Interviewer: The binder covers a surface of strands and loops on dTDP-4-dehydrorhamnose 3,5-epimerase from unclassified Candidatus Rokubacteria.

The target sequence is: MTELARLTDGHPQAIAGFTLRQINSSEVEPGAIKAFHLHQRQTDVWYVPPTDRMLLVLIDTRQGSKTEGARMRLTLGAGASRLVRIPPGVAHGVRNLAATAGWIIYFTDVHFSPEPSMCDEGRLPWDYAGAEIWEVTRG

The starting design, an 80-residue minibinder, is: MLDPGDADEDYNPKISPATRAAERLAEEALRILREVLKEMPGASDEEIVAELRRRAKGDEKLFRMAASEYRAYRAGLSAR

Folding the sequences together gives this model.
């Protein structure tokens, strides 16, 4: 048994200012890329099971941020059980590095709405940071 | 302009203007791609790319974005 998060008053103790509103799962086919997603209001907290292996790519699109334009590559799962916080304005994408389908369990602080006036689902091209950002050395 | 300050941060996180422009163009490219794929089942790669170019109406950035998304889709890199 691995504790992912401990809640106090319905909020994750380790994630200050995060009000849990919704929990989603997303399946990623072997080798597939889901990128890039961008939220104006929503914070995501991601969990990839340790039996899965995914490359997470982050791009800081926040105007005036100390790290504006910075890119980060993280391997999720791969024997680890860790949460990753992705704030609004940080574009995010994932590639499944495994030969089998994998899963992202993610917590959000905004209810999803498909209504165009309420929807917080922005997109950037999958190769916005160059297609080579998705390349990994086989191991 | 008199700006209360707090209202902008409540409704509009400070995403850079260049990123917002790219986001709008990507949304249009994806819309075009989805329509072409729906309307031209069984078409060759060359036929799809030609139609994407036609619908981009001379906007080379729009065409390149749509074509790149199509290439990812064909290679099994894009989960659609």

What does that surface offer?

Designer: The target presents nonpolar side chains at Leu38, Leu124, Pro125, Trp126 and Tyr128, and backbone groups available for hydrogen bonding at Ile33, Thr61 and Gln63. Every structure and outcome we discuss is computed rather than measured. Each trial starts from the best design so far, the parent sequence, and is compared with it.

Interviewer: The first trial combines E69V, G76A and L77F. The binder's Glu69, in helix 3, hydrogen bonds to the backbone of target Trp126. In the binder's tail, Gly76 grazes target Gly31 and Ala32, and Leu77 pairs backbones with target Ile33. Does the modelled complex tighten or loosen?

Designer: It loosens greatly, so the parent sequence stays. The variant cannot be placed reliably, and no single substitution can be blamed.

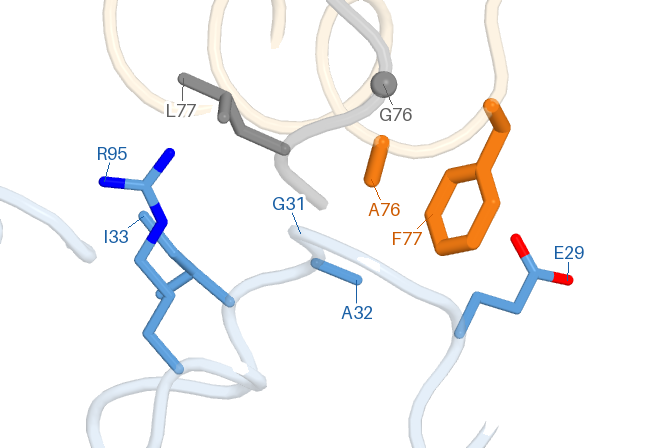
L77F and G76A are overlaid on the earlier pose near target Gly31, Ala32 and Ile33, with old side chains gray, new ones orange and target residues blue. These views use one predicted model apiece and draw its polar contacts as dashes; some don't hold up in repeat predictions, and the text doesn't count them.

Interviewer: Next come A7D, I15L and L77Y, all in binder loops. Ala7 has no steady partner, Ile15 rests against target Leu38, Gln40 and Gly89, and Leu77 has its backbone pairing. How does engagement change?

Designer: It is predicted to weaken. No dependable pose emerges, so contacts cannot explain why.

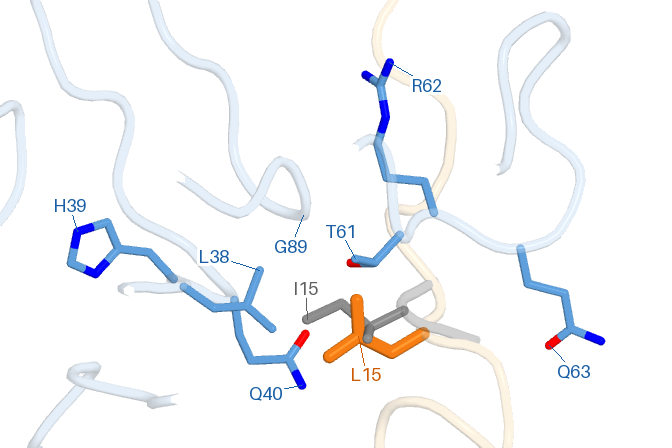
I15L is shown near target Leu38, Gln40 and Gly89.

Interviewer: Take N12P, A26S and L77F. The binder's loop residue Asn12 hydrogen bonds to target Gln40, its Ala26 in helix 1 meets target Leu124 and Pro125, and its Leu77 pairs with target Ile33. Suppose I claim this variant binds better. Do you agree?

Designer: I disagree; it is predicted to be about equal and is not kept. In the binder, Ser26 retains alanine's contacts, while Pro12 and Phe77 only brush the target. The lost hydrogen bonds may matter little, or the effects may offset each other.

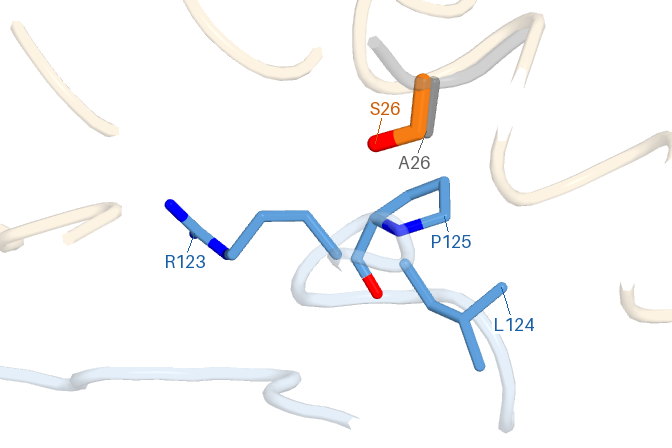
A26S is shown beside target Arg123, Leu124 and Pro125.

Interviewer: The binder's Ala22, in helix 1, sits against target Tyr128. Does A22Y outperform the parent sequence?

Designer: No, it underperforms in the prediction, with no trustworthy pose. A tyrosine ring may be hard to accommodate where a methyl group already reaches the target.

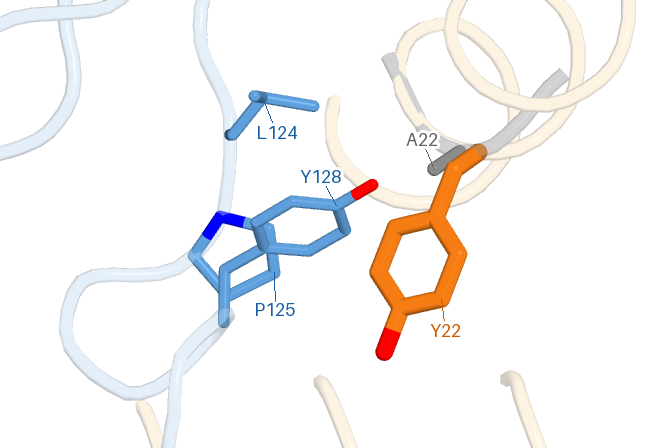
A22Y is shown beside target Leu124, Pro125 and Tyr128.

Interviewer: Now A7D, S16N and S78F. In the binder's loops, Ala7 is free, Ser16 pairs backbones with target Thr61, and Ser78 skims target Ile33. Do these strengthen the hold?

Designer: Yes, predicted binding strengthens, and all three enter the parent sequence. The binder's Asp7 forms a salt bridge with target Lys66, and its Phe78 lies against target Trp126. Its Asn16 keeps the backbone pairing, touches target Gln63, and adds hydrogen bonds to target Glu68 and the Thr61 backbone.

The pose also shifts: binder Asp3 bridges to target Arg85, binder Leu77 reaches target Trp126, and binder Asn12 releases target Gln40. Charge pairing, the longer amide and aromatic packing could each help, but this trial cannot separate them.

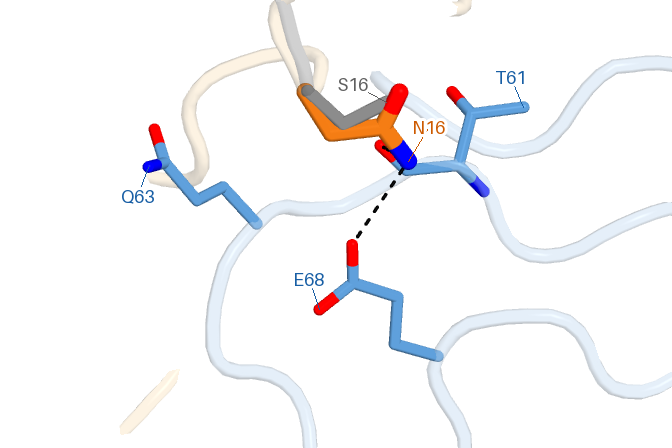
S16N is shown with target Thr61, Gln63 and Glu68.

Interviewer: E69V alone replaces the binder glutamate that leans on target Trp126 and bonds to its backbone. Is the modelled complex tighter or looser?

Designer: Much looser, with no reliable placement. Losing the hydrogen bond may contribute, but valine itself could be the trouble, since its short, branched side chain has little reach and suits helices poorly.

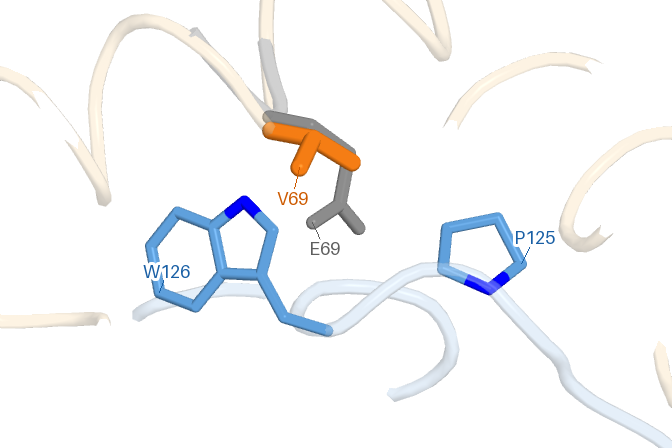
E69V is overlaid on the earlier pose near target Pro125 and Trp126.

Interviewer: Consider N16S, R34K and L77F. The binder's Asn16 bonds to target Thr61 and Glu68, its Arg34 in helix 1 lies near the likewise positive target Arg123, and its Leu77 contacts target Ile33 and Trp126. What happens to engagement?

Designer: Predicted engagement weakens sharply, and the pose is uncertain. Serine presumably gives up asparagine's extra bonds, though either of the other substitutions could contribute.

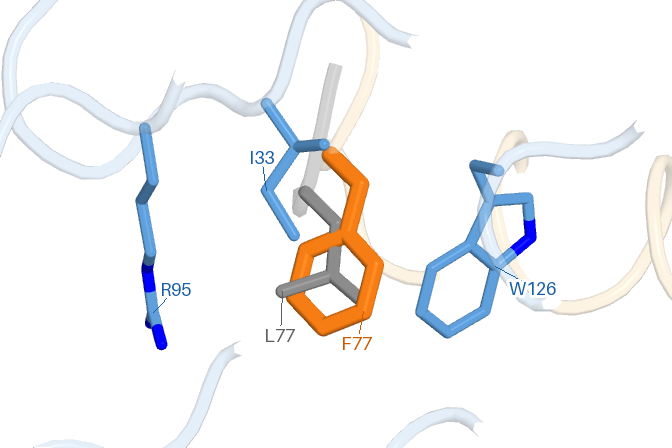
L77F is shown near target Ile33, Arg95 and Trp126.

Interviewer: Then P13V, K14M and E23D. In the binder's leading loop, Pro13 touches target Arg62 and Pro88, and Lys14 pairs backbones with target Gln63. Its Glu23, in helix 1, meets target Gly122. Would you agree that this makes a better binder?

Designer: No, it is predicted to bind far worse, with no credible pose to explain it. Removing proline might leave the loop too flexible, but that substitution is not isolated.

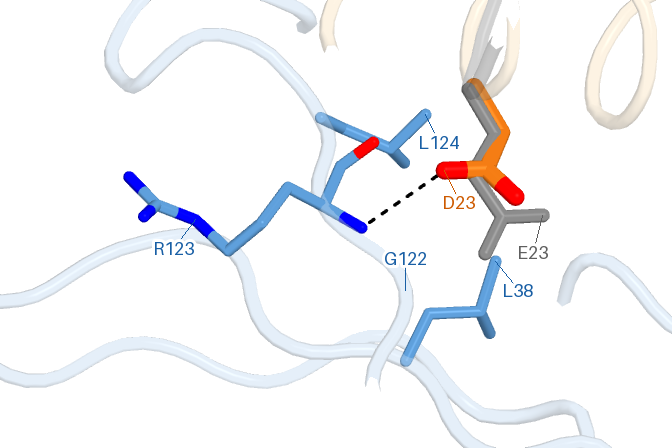
E23D is shown near target Leu38, Gly122 and Leu124.

Interviewer: D7Q, E23L and E69W replace three binder acids, which contact target Lys66, Gly122 and Trp126, respectively. Is it fair to say this variant outperforms the parent sequence?

Designer: No, predicted performance is on par, so it is set aside. In a shifted pose, binder Gln7 meets target Ala32, binder Leu23 meets target Glu121, and binder Trp69 covers target Leu38, His39, Gln40 and Gly122. Helix 1 loses contacts with target Leu124 and Pro125, so new packing seems to be traded for old.

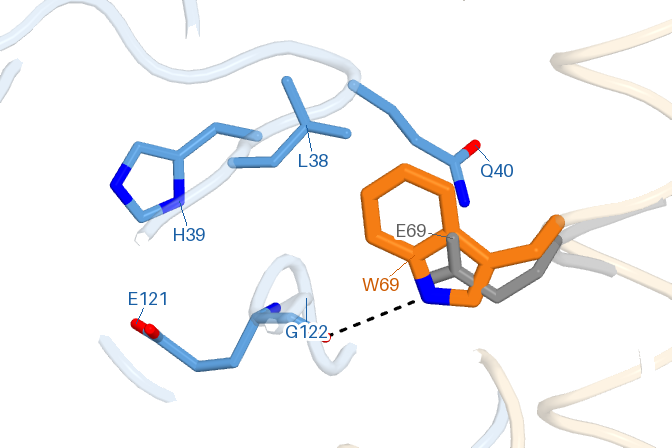
E69W is shown near target Leu38, His39, Gln40 and Gly122, with the old binder overlaid on the new pose.

Interviewer: F78A removes the binder ring lying against target Trp126. Does that strengthen the hold?

Designer: No, predicted binding stays roughly where it was, and the parent sequence keeps Phe78. Binder Ala78 just grazes target Ile33, while binder Asp3 and Leu77 lose target Arg85 and Trp126, respectively. This suggests the earlier gain owes more to A7D, S16N or both.

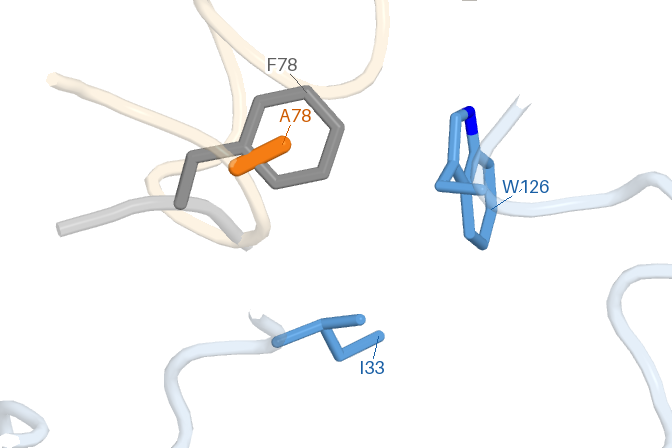
F78A is shown with target Ile33 and Trp126.

Interviewer: E23M changes the binder glutamate that rests on target Gly122. Does the modelled complex tighten or loosen?

Designer: It tightens greatly, and Met23 joins the parent sequence. The methionine nestles against target Leu38 and Leu124, and a flexible, nonpolar chain probably suits those leucines better than a carboxylate that prefers water. Elsewhere, binder Asp3 loses its salt bridge, and binder Arg34 no longer sits close to target Arg123, which may ease repulsion.

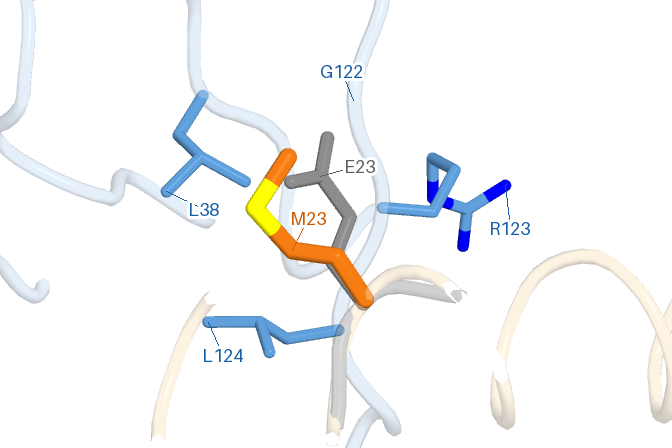
E23M is shown with target Leu38, Gly122 and Leu124.

Interviewer: The binder's terminal Arg80 hydrogen bonds through its backbone to target Glu29. How does R80L change engagement?

Designer: It weakens predicted engagement. Binder Leu80 finds no lasting contact, and binder Arg34 is again near target Arg123. Although the lost bond uses the backbone, arginine's positive charge may help keep the tail near that glutamate.

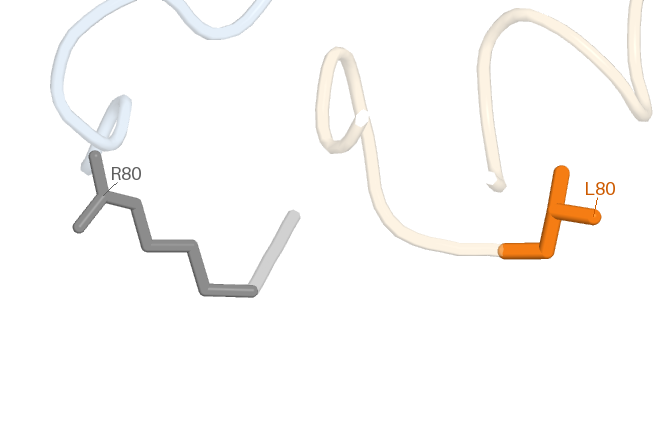
R80L is shown with the old binder overlaid on the new pose and no target residue close enough to draw.

Interviewer: M23W, L30W and E69W put tryptophans on the binder's helices. Its Met23 touches target Leu38 and Leu124, its Leu30 touches target Arg123, and its Glu69 bonds to target Trp126. Say I call this a better binder. Agree or disagree?

Designer: Disagree; it is predicted to bind far worse. The pose shifts, and although binder Trp30 still meets target Arg123, binder Trp23 scarcely reaches target Glu121 and binder Trp69 has no stable partner. Binder Ile15 and Leu77 also lose contacts. Giving up methionine's packing is a plausible cause, though all three change together.

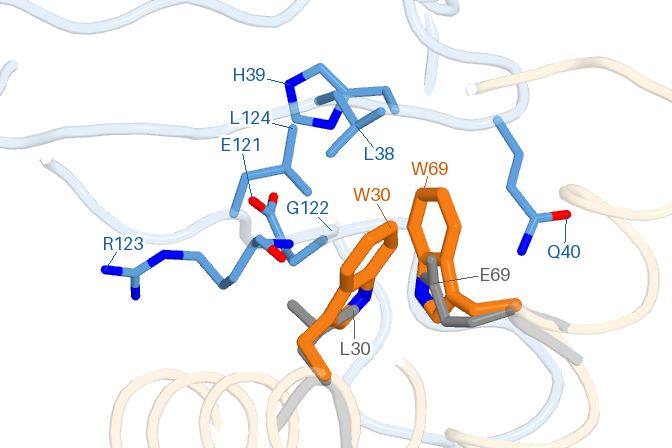
E69W and L30W are shown near target Leu38, Glu121 and Arg123, with the old binder overlaid on the new pose.

Interviewer: The binder's Ala26 sits on target Leu124 and Pro125. Does A26F outperform the parent sequence?

Designer: It does in the prediction, and it is carried forward. Binder Phe26 keeps both contacts and adds target Arg123, probably because a ring covers more of this patch than a methyl group can. Binder Asn16 and Pro17 gain packing with target Thr61 and Gln63, and binder Ala79 pairs backbones with target Ile33. Meanwhile, binder Leu30 and Glu69 lose their contacts with target Arg123 and Trp126, so these appear dispensable here.

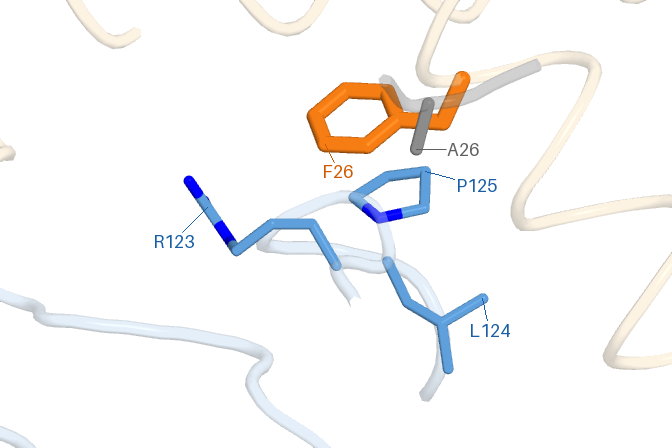
A26F is shown with target Arg123, Leu124 and Pro125.

Interviewer: The binder's loop residue Asp10 has no steady contact with the target. Does D10N strengthen the hold?

Designer: No, predicted binding is about the same, and the parent sequence stands. Asparagine finds no partner either, so the charge there probably matters little.

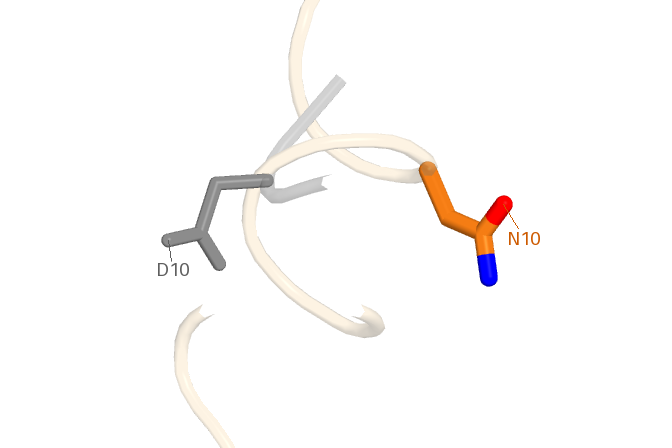
D10N is shown with the old binder overlaid on the new pose and no target residue within drawing range.

Interviewer: Now M1Q, D10N and A22Y. The binder's Met1 and Asp10 are unengaged loop residues, and its Ala22 touches target Tyr128. Is the modelled complex tighter or looser?

Designer: Looser. Binder Gln1 reaches target Arg85, binder Asn10 stays free, and binder Tyr22 meets target Leu124, Pro125 and Tyr128, while binder Asn16 loses its packing against target Thr61. Since A22Y also fares worse alone, I suspect its bulk disturbs the fit despite the added contacts.

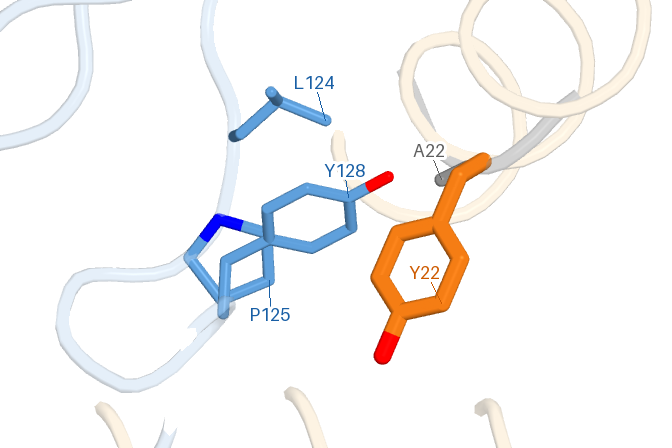
A22Y is shown with target Leu124, Pro125 and Tyr128.

Interviewer: F26D replaces the binder ring spanning target Arg123, Leu124 and Pro125. How does engagement respond?

Designer: It is predicted to weaken greatly. Binder Asp26 still touches target Pro125, and both it and binder Glu69 form salt bridges with target Arg123. However, its contact with target Leu124 goes, and binder Asn16, Pro17 and Arg80 each lose an interaction. Salt bridges apparently cannot replace the ring's nonpolar coverage.

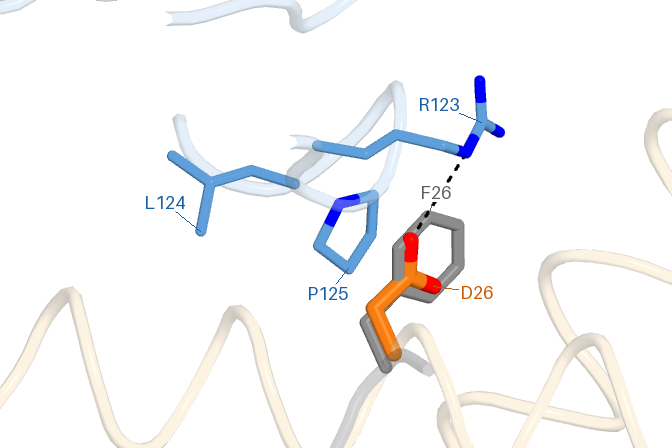
F26D is shown beside target Arg123, Leu124 and Pro125.

Interviewer: Which design comes out best overall?

Designer: The one carrying A7D, S16N, E23M, A26F and S78F. It is predicted to bind far better than the starting design, with a confidently modelled interface.

Its sequence is: MLDPGDDDEDYNPKINPATRAAMRLFEEALRILREVLKEMPGASDEEIVAELRRRAKGDEKLFRMAASEYRAYRAGLFAR

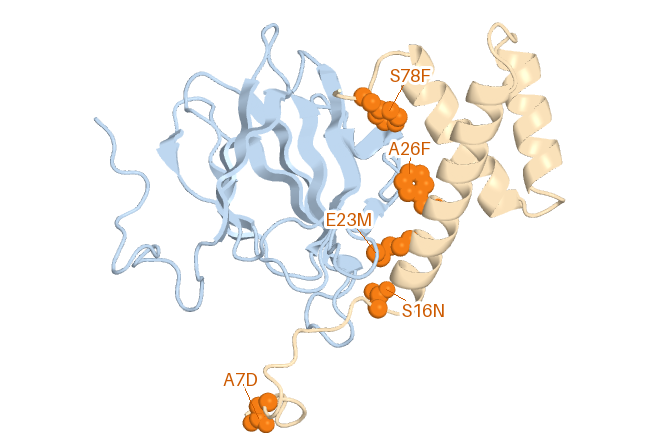
The whole final complex is shown with the target pale blue, the binder pale orange and side chains that differ from the start as orange spheres.

Interviewer: So what does this target want from a binder?

Designer: The predictions favor nonpolar side chains on helix 1, facing target Leu38, Leu124 and Pro125. Flexible methionine at binder position 23 and aromatic phenylalanine at 26 have the clearest support, each from a single substitution, while position 22 does better as a small alanine.

Around that core, the favored binder pairs its loop backbones with target Ile33, Thr61 and Gln63, hydrogen bonds its Ser68 to target Trp126 and Asp127, and keeps its Arg80 near target Glu29. Its Asn16 adds polar contacts, though its benefit is never isolated, and its positions 10 and 78 look tolerant.

The predictions argue against giving the binder tyrosine at 22, aspartate at 26, valine at 69, leucine at 80, or several tryptophans at once. They favor side chains that fit the nonpolar patch while leaving the flanking loops in place.